# Nanobody substitutions against a staphylococcal YlbF family regulator

The binding site on this YlbF family regulator from Staphylococcus aureus is helical, with leucine, isoleucine, methionine and phenylalanine lying among glutamates and amides. A binder has to cover the hydrophobic side chains without stranding their polar neighbors, which need partners once water is displaced.

Target: MDTIKTYQQIEAQIHQNQTIKTKMDMLKKHQKQAVNFQNYGKQNALEQSEHTIQSIEAEINTLPIVEQFQTSQYEANQLLKMFVSTMETRLNDHNKAKHSD

Starting nanobody: EVQLVESGGGLVQAGGSLRLSCAASGFTVSGYYMTWYRQAPGKEREWVAAIAVGGNTAYADSVKGRFTISRDNSKNTVYLQMNSLKPEDTAVYYCNVQRGFFGTGSGDYWGQGTQVTVSS

Folding the sequences together gives this model.
Amino acid sequence: MDTIKTYQQIEAQIHQNQTIKTKMDMLKKHQKQAVNFQNYGKQNALEQSEHTIQSIEAEINTLPIVEQFQTSQYEANQLLKMFVSTMETRLNDHNKAKHSD
Amino acid sequence: EVQLVESGGGLVQAGGSLRLSCAASGFTVSGYYMTWYRQAPGKEREWVAAIAVGGNTAYADSVKGRFTISRDNSKNTVYLQMNSLKPEDTAVYYCNVQRGFFGTGSGDYWGQGTQVTVSS
């Protein structure tokens, strides 16, 4: 439960972070422009947009709170998958007992 | 044009070691969270390890102390050093990069996978 609580605290801090919000807005703007360049066949502009997108993505990925979020997200998702797998195993064992015997 | 190519898998006896490589193209690995997953026959794909841009690493409990993720930025390659291998580690191992934030799904890029088989 501490893992999920930590994830929730980090998620809340991210939503309040103006630097992340600004960079995410810039990223979305360039992604939309890249789609337009692709649709109109502007290959050189598309390539420049991709380089800009990757630069912004790298900047966001260097932020310590983003690193903490990504790490906690993987750990939380692993815990959730183990819970689901345990429930599926118990259900399958129950069904086998009904059908096999 | 993002591409990930895993290599280094094979057959090894329990207690042995293997090093997996994930060669990347179309992006620079040092700017992204790079992740290893694995999938055993009949099971869901599971997270194994990740390396953050700042170099911090994270591991699934089942592999902590035995596996080490690293990267070589000059080769644009991520590695998974697997020591003290157990038959339970038998799986196809996949490299992954996720482009995008706070989302799920198809923003992920995956390699073809490399088979690791650990015999008793």

Residues are numbered sequentially along each chain, without an antibody numbering scheme. All structures were predicted and all binding outcomes inferred from them; nothing was measured.

At the start, the nanobody's CDR3 placed F101 and F102 on a hydrophobic patch around target M24, while R99 formed salt bridges with target E50 and E57. Each mutant was built on, and compared with, the best design so far, called the working design.

## 1. Y32N and Y33T

With Y32N and Y33T in CDR1, computed binding fell steeply. Y32 had hydrogen-bonded to and packed against target E57, and Y33 had rested on target Q70. The shorter side chains may have lacked that reach, but the mutant had no reliable pose to inspect.

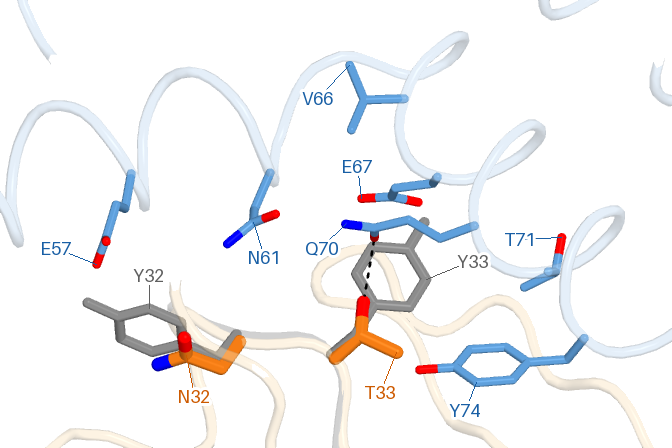
Y32N and Y33T near target E57 and Q70, with old side chains gray, new ones orange and target residues blue. In every panel, a dashed line is a polar contact in that particular model; the description keeps to bonds found in a majority of the models.

## 2. F27D and F101Y

The F27D/F101Y mutant scored below the working design. CDR1 position 27 only grazed target Q54 either way. Y101 kept target M24 and N61 but lost L27, E57 and I60, suggesting that a hydroxyl fitted poorly in this largely hydrophobic spot.

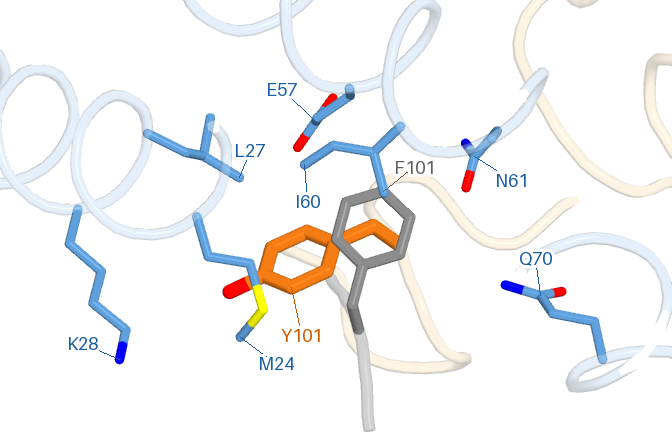
F101Y beside target M24, L27, I60 and N61.

## 3. G31Y and V53S

G31Y and V53S left computed binding about level, and neither was kept. Y31 added packing on target Q54 and A58, while S53 in CDR2 largely gave up valine's contact with target N61 and T62. Gain and loss may have cancelled.

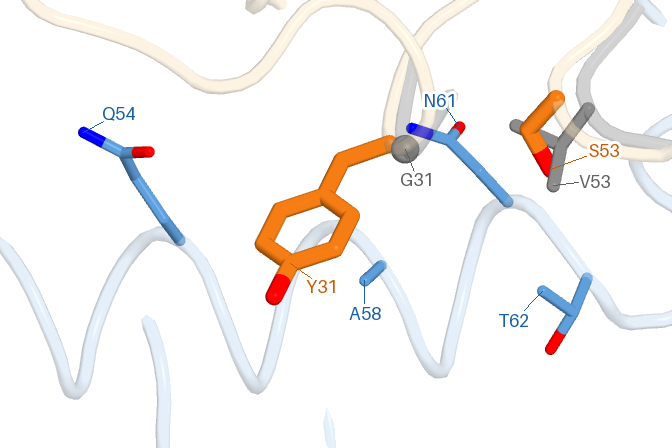
G31Y and V53S near target Q54, A58, N61 and T62.

## 4. Y32I and F102W

Y32I with F102W sent computed binding far down. Isoleucine could not supply the hydrogen bond to target E57 and hardly reached it. The larger W102 still found hydrophobic partners, but neighboring F101 lost target M24, L27 and E57, possibly through crowding.

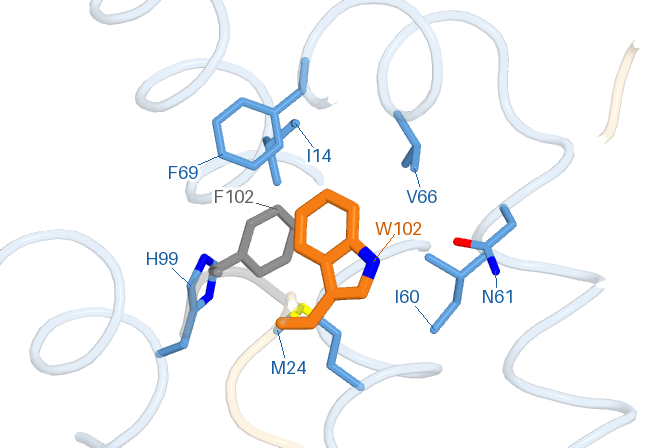
F102W among target I14, M24, I60, V66 and F69.

## 5. G31A and R99K

Computed binding went down with G31A and R99K. A31 added contact with target A58, but K99 paired only with target E57, losing E50, and F101 changed partners. Arginine's broad guanidinium group probably spanned the glutamates better than lysine's compact amine.

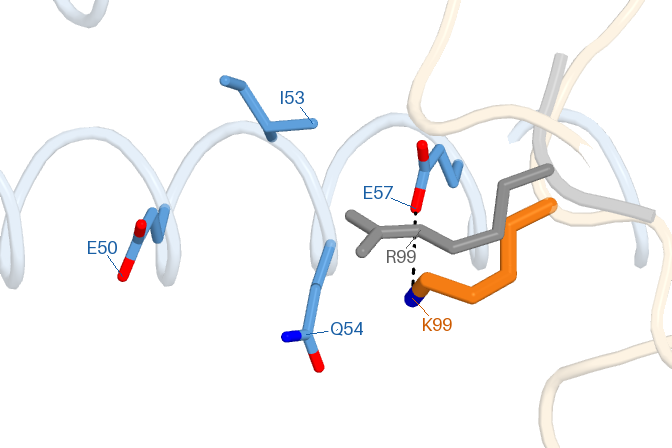
R99K near target E50 and E57.

## 6. Y33R and F102Y

Y33R plus F102Y raised computed binding and became the working design. R33 packed on target Q70, as tyrosine had. Y102 kept a ring against target M24 and F69 and added hydrogen bonds to E11 and H15, while F101 moved onto target I14 and F69. A hydroxyl meeting the patch's polar rim plausibly helped, though neither substitution was tested alone.

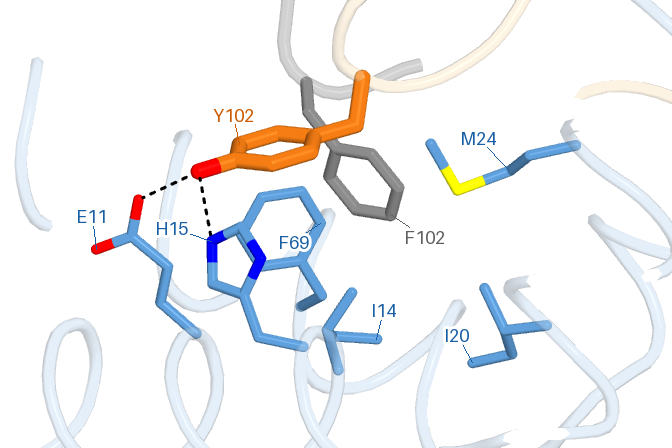
F102Y with target E11, H15, M24 and F69.

## 7. G31R and R99Y

The mutant carrying G31R and R99Y scored far below the working design. No dependable pose emerged. Tyrosine removed the charge that had paired with target E50 and E57, a likely cost, although R31 may also have interfered.

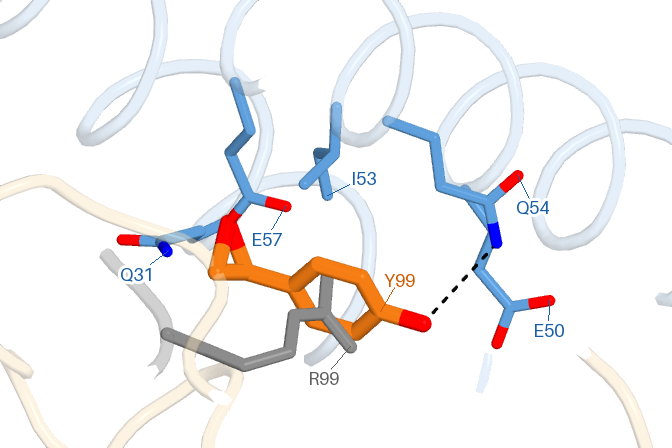
R99Y near target E50, Q54 and E57.

## 8. G31S and T104I

With G31S and T104I, computed binding went up, and both were carried forward. S31 retained the backbone hydrogen bond to target N61 and added packing on A58. In CDR3, I104 kept threonine's contacts with target L27 and K28 and also reached M24, probably covering the hydrophobic patch more fully.

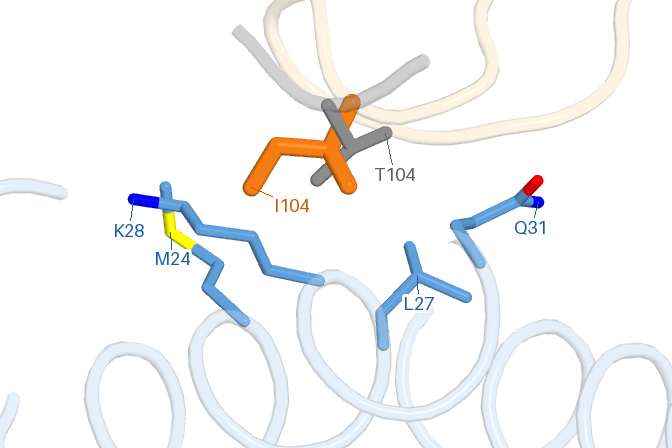
T104I against target M24, L27 and K28.

## 9. A52F and Y102P

A52F and Y102P lowered computed binding sharply. F52 in CDR2 extended from target E67 to Q70 and T71, but P102 touched only target F69, losing the hydrogen bonds to E11 and H15. The whole pose shifted, perhaps from added bulk at 52 or proline's constraint on CDR3.

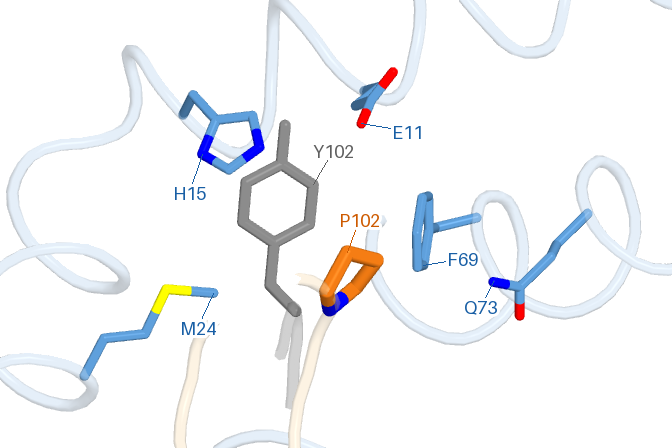
Y102P near target E11, H15, M24 and F69.

## 10. F27W and Y32R

Computed binding dropped heavily with F27W and Y32R, and the pose became uncertain. Arginine might have been expected to suit target E57, but charge apparently could not replace the tyrosine's ring and hydroxyl. A disturbance of CDR1 by W27 was also possible.

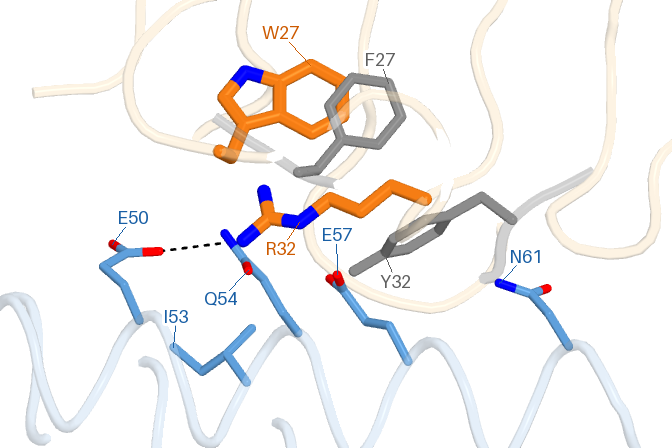
F27W and Y32R near target Q54 and E57.

## 11. S31G and Y102P

S31G combined with Y102P scored below the working design. G31 gave up target A58, P102 again touched only target F69, and F101 lost target I14, I20 and F69. The drop was milder than in mutant 9, hinting that F52 had added a cost there.

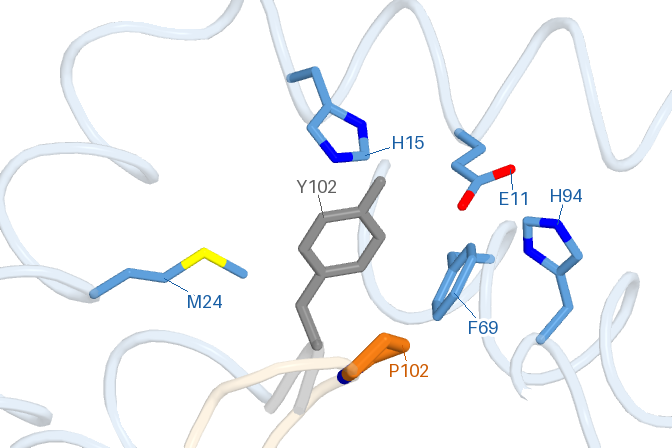
Y102P with target E11, H15, M24 and F69.

## 12. R99Y and F101L

R99Y and F101L brought a large fall in computed binding. The mutant had no credible pose, having shed both the charge facing target E50 and E57 and the ring seated among target I14, M24, I60 and F69. Since R99Y also accompanied a collapse in mutant 7, leucine's share was unclear.

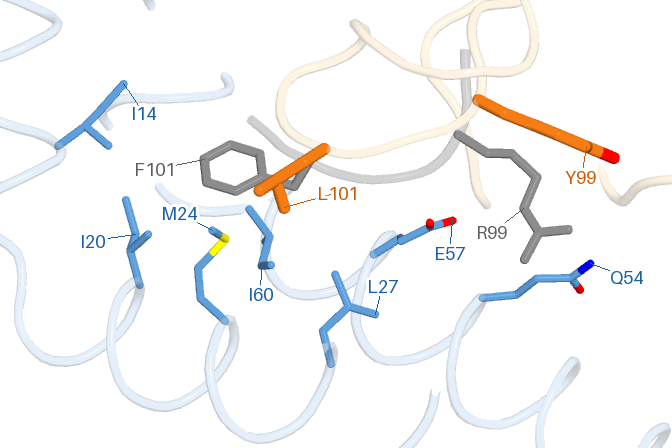
R99Y and F101L near target I14, M24, E57 and I60.

## 13. Y32K and Y102L

The Y32K/Y102L mutant scored well below the working design. Its placement could not be predicted with confidence. The substitutions removed the tyrosines that had hydrogen-bonded to target E57 and to E11 and H15, and either loss could have mattered.

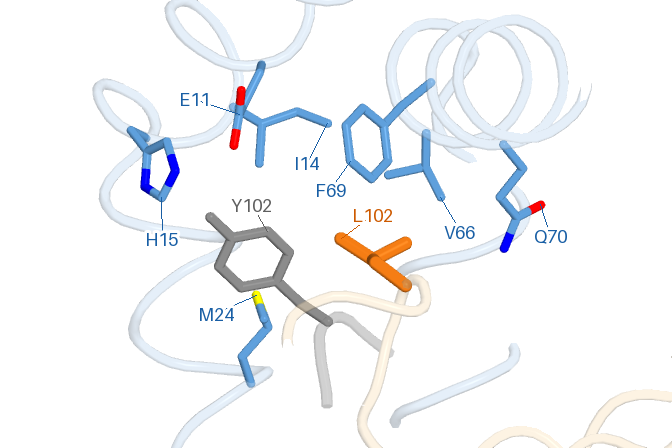
Y102L near target E11, H15, M24 and F69.

## 14. Y102F and I104T

Restoring the starting residues with Y102F and I104T took computed binding down. F102 could not hydrogen-bond to target E11 and H15, and T104 retained only target K28. Both lost target M24, consistent with these positions jointly covering the patch.

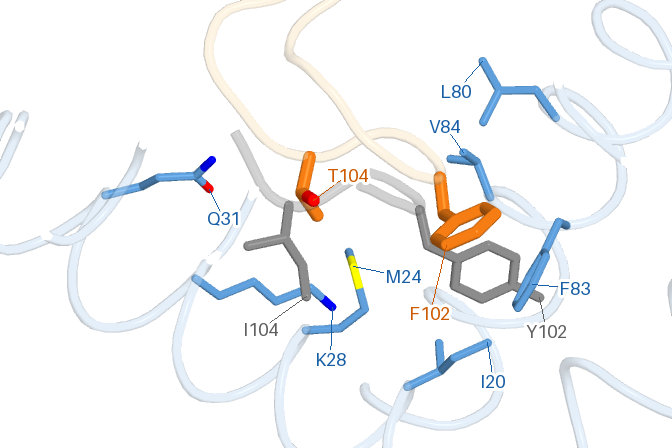
Y102F and I104T with target I20, M24 and K28.

## 15. G26R and Y32A

After G26R and Y32A, computed binding was much lower. R26 preserved the backbone hydrogen bond to target Q54, but A32 lost target E57, and R99 stopped packing on it. The tyrosine may therefore have helped position the arginine as well.

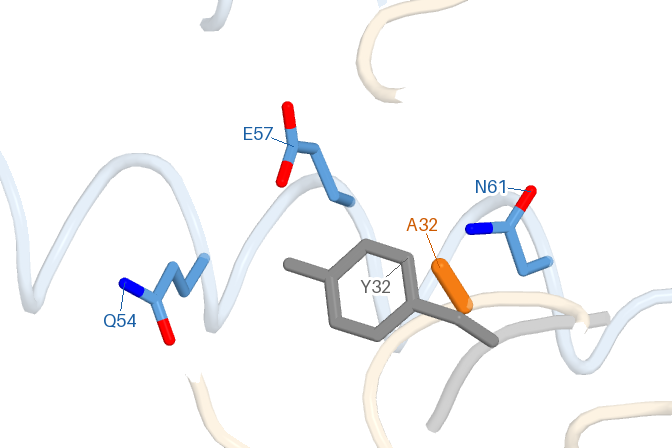
Y32A near target Q54, E57 and N61.

## 16. N56R and R99K

N56R with R99K scored below the working design. In CDR2, R56 turned a hydrogen bond with target E67 into a salt bridge, while K99 again lost target E50. The new ion pair evidently did not compensate.

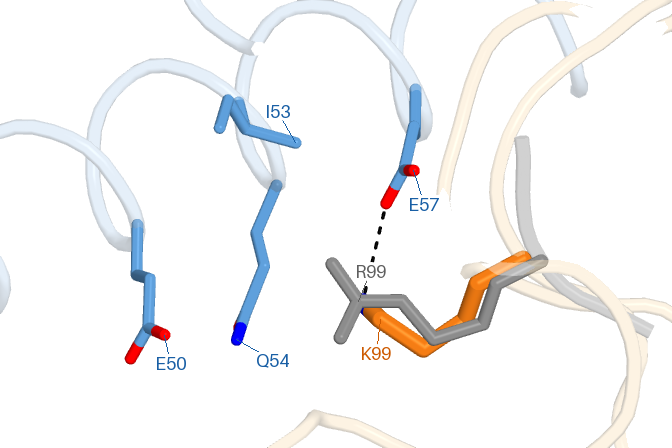
R99K beside target E50, Q54 and E57.

## 17. G26N and R33S

Computed binding held roughly steady with G26N and R33S, so the working design stayed. N26 maintained the backbone bond to target Q54. S33 traded packing on target Q70 for a hydrogen bond to Y74, suggesting that position 33 did not need a positive charge.

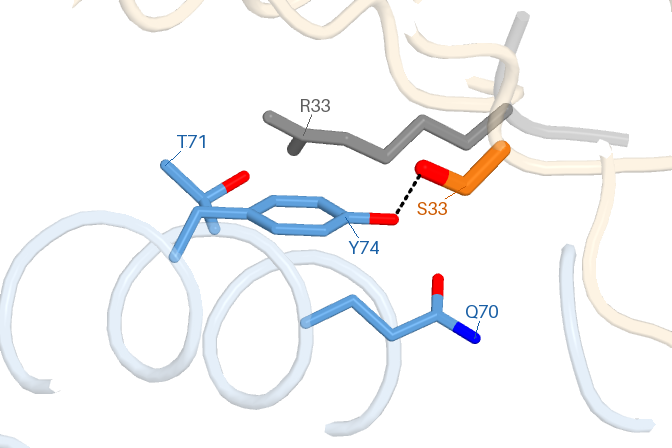
R33S near target Q70 and Y74.

## 18. V29F and R33W

V29F and R33W scored above the working design and replaced it. W33 spread across target E67, Q70 and Y74, a surface plausibly suited to a broad indole ring. Nanobody T35 gained a hydrogen bond to target Y74, and T28 took over from G26 at target Q54. F29, like valine, made no persistent target contact but may have reshaped CDR1.

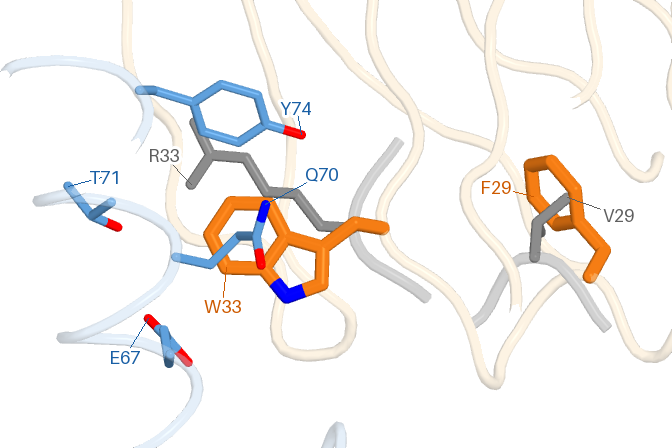
V29F and R33W with target E67, Q70 and Y74.

## 19. W33Y and Y102F

W33Y and Y102F pushed computed binding down substantially. Y33 kept target Q70 and Y74 but lost E67, as did nanobody N56. F102 still packed in the patch, without hydrogen bonds to target E11 and H15. The smaller ring and the missing hydroxyl may both have contributed.

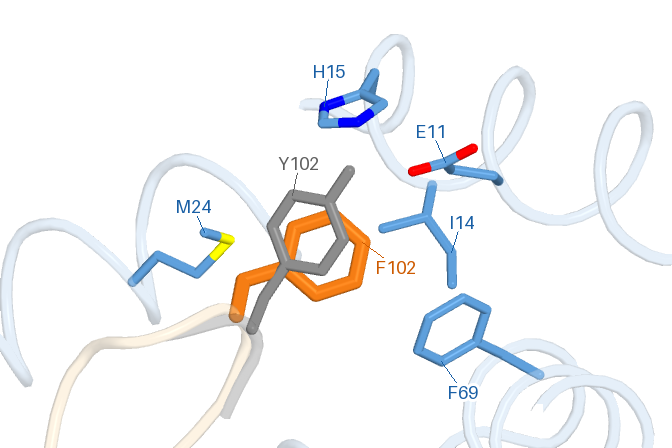
Y102F among target E11, I14, H15, M24 and F69.

## The final design and what the target favors

Mutant 18 was the best overall. It carried V29F, G31S, Y33W, F102Y and T104I, and its computed binding was far above the start's, with a confidently predicted interface.

Final nanobody: EVQLVESGGGLVQAGGSLRLSCAASGFTFSSYWMTWYRQAPGKEREWVAAIAVGGNTAYADSVKGRFTISRDNSKNTVYLQMNSLKPEDTAVYYCNVQRGFYGIGSGDYWGQGTQVTVSS

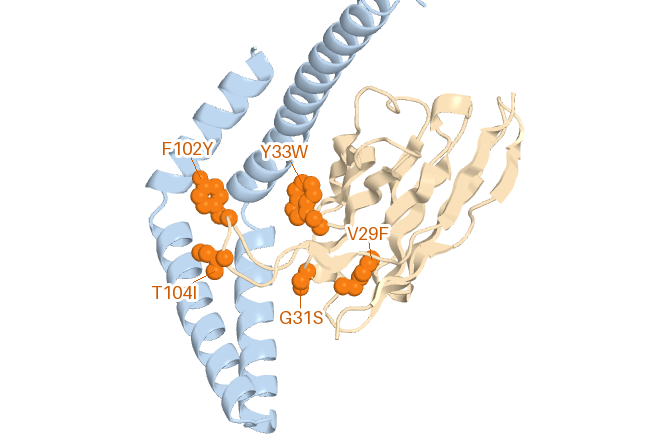
The final complex, with the target pale blue, the nanobody pale orange and side chains that differ from the start as orange spheres.

Substitutions always came in pairs, so preferences at single positions are inferences. The predictions favor a CDR3 that covers the hydrophobic patch around target M24, with phenylalanine at 101, isoleucine at 104, and tyrosine at 102 reaching target E11 and H15. At target E50 and E57 they favor arginine at 99, joined on E57 by tyrosine at 32. Tryptophan at 33 suited the surface of target E67, Q70 and Y74, while positions 26, 31 and 53 appeared more tolerant.

The predictions argue against replacing the nanobody's Y32, R99 or F101, even conservatively, and against proline or loss of the hydroxyl at 102. Every mutant that did so scored below its working design.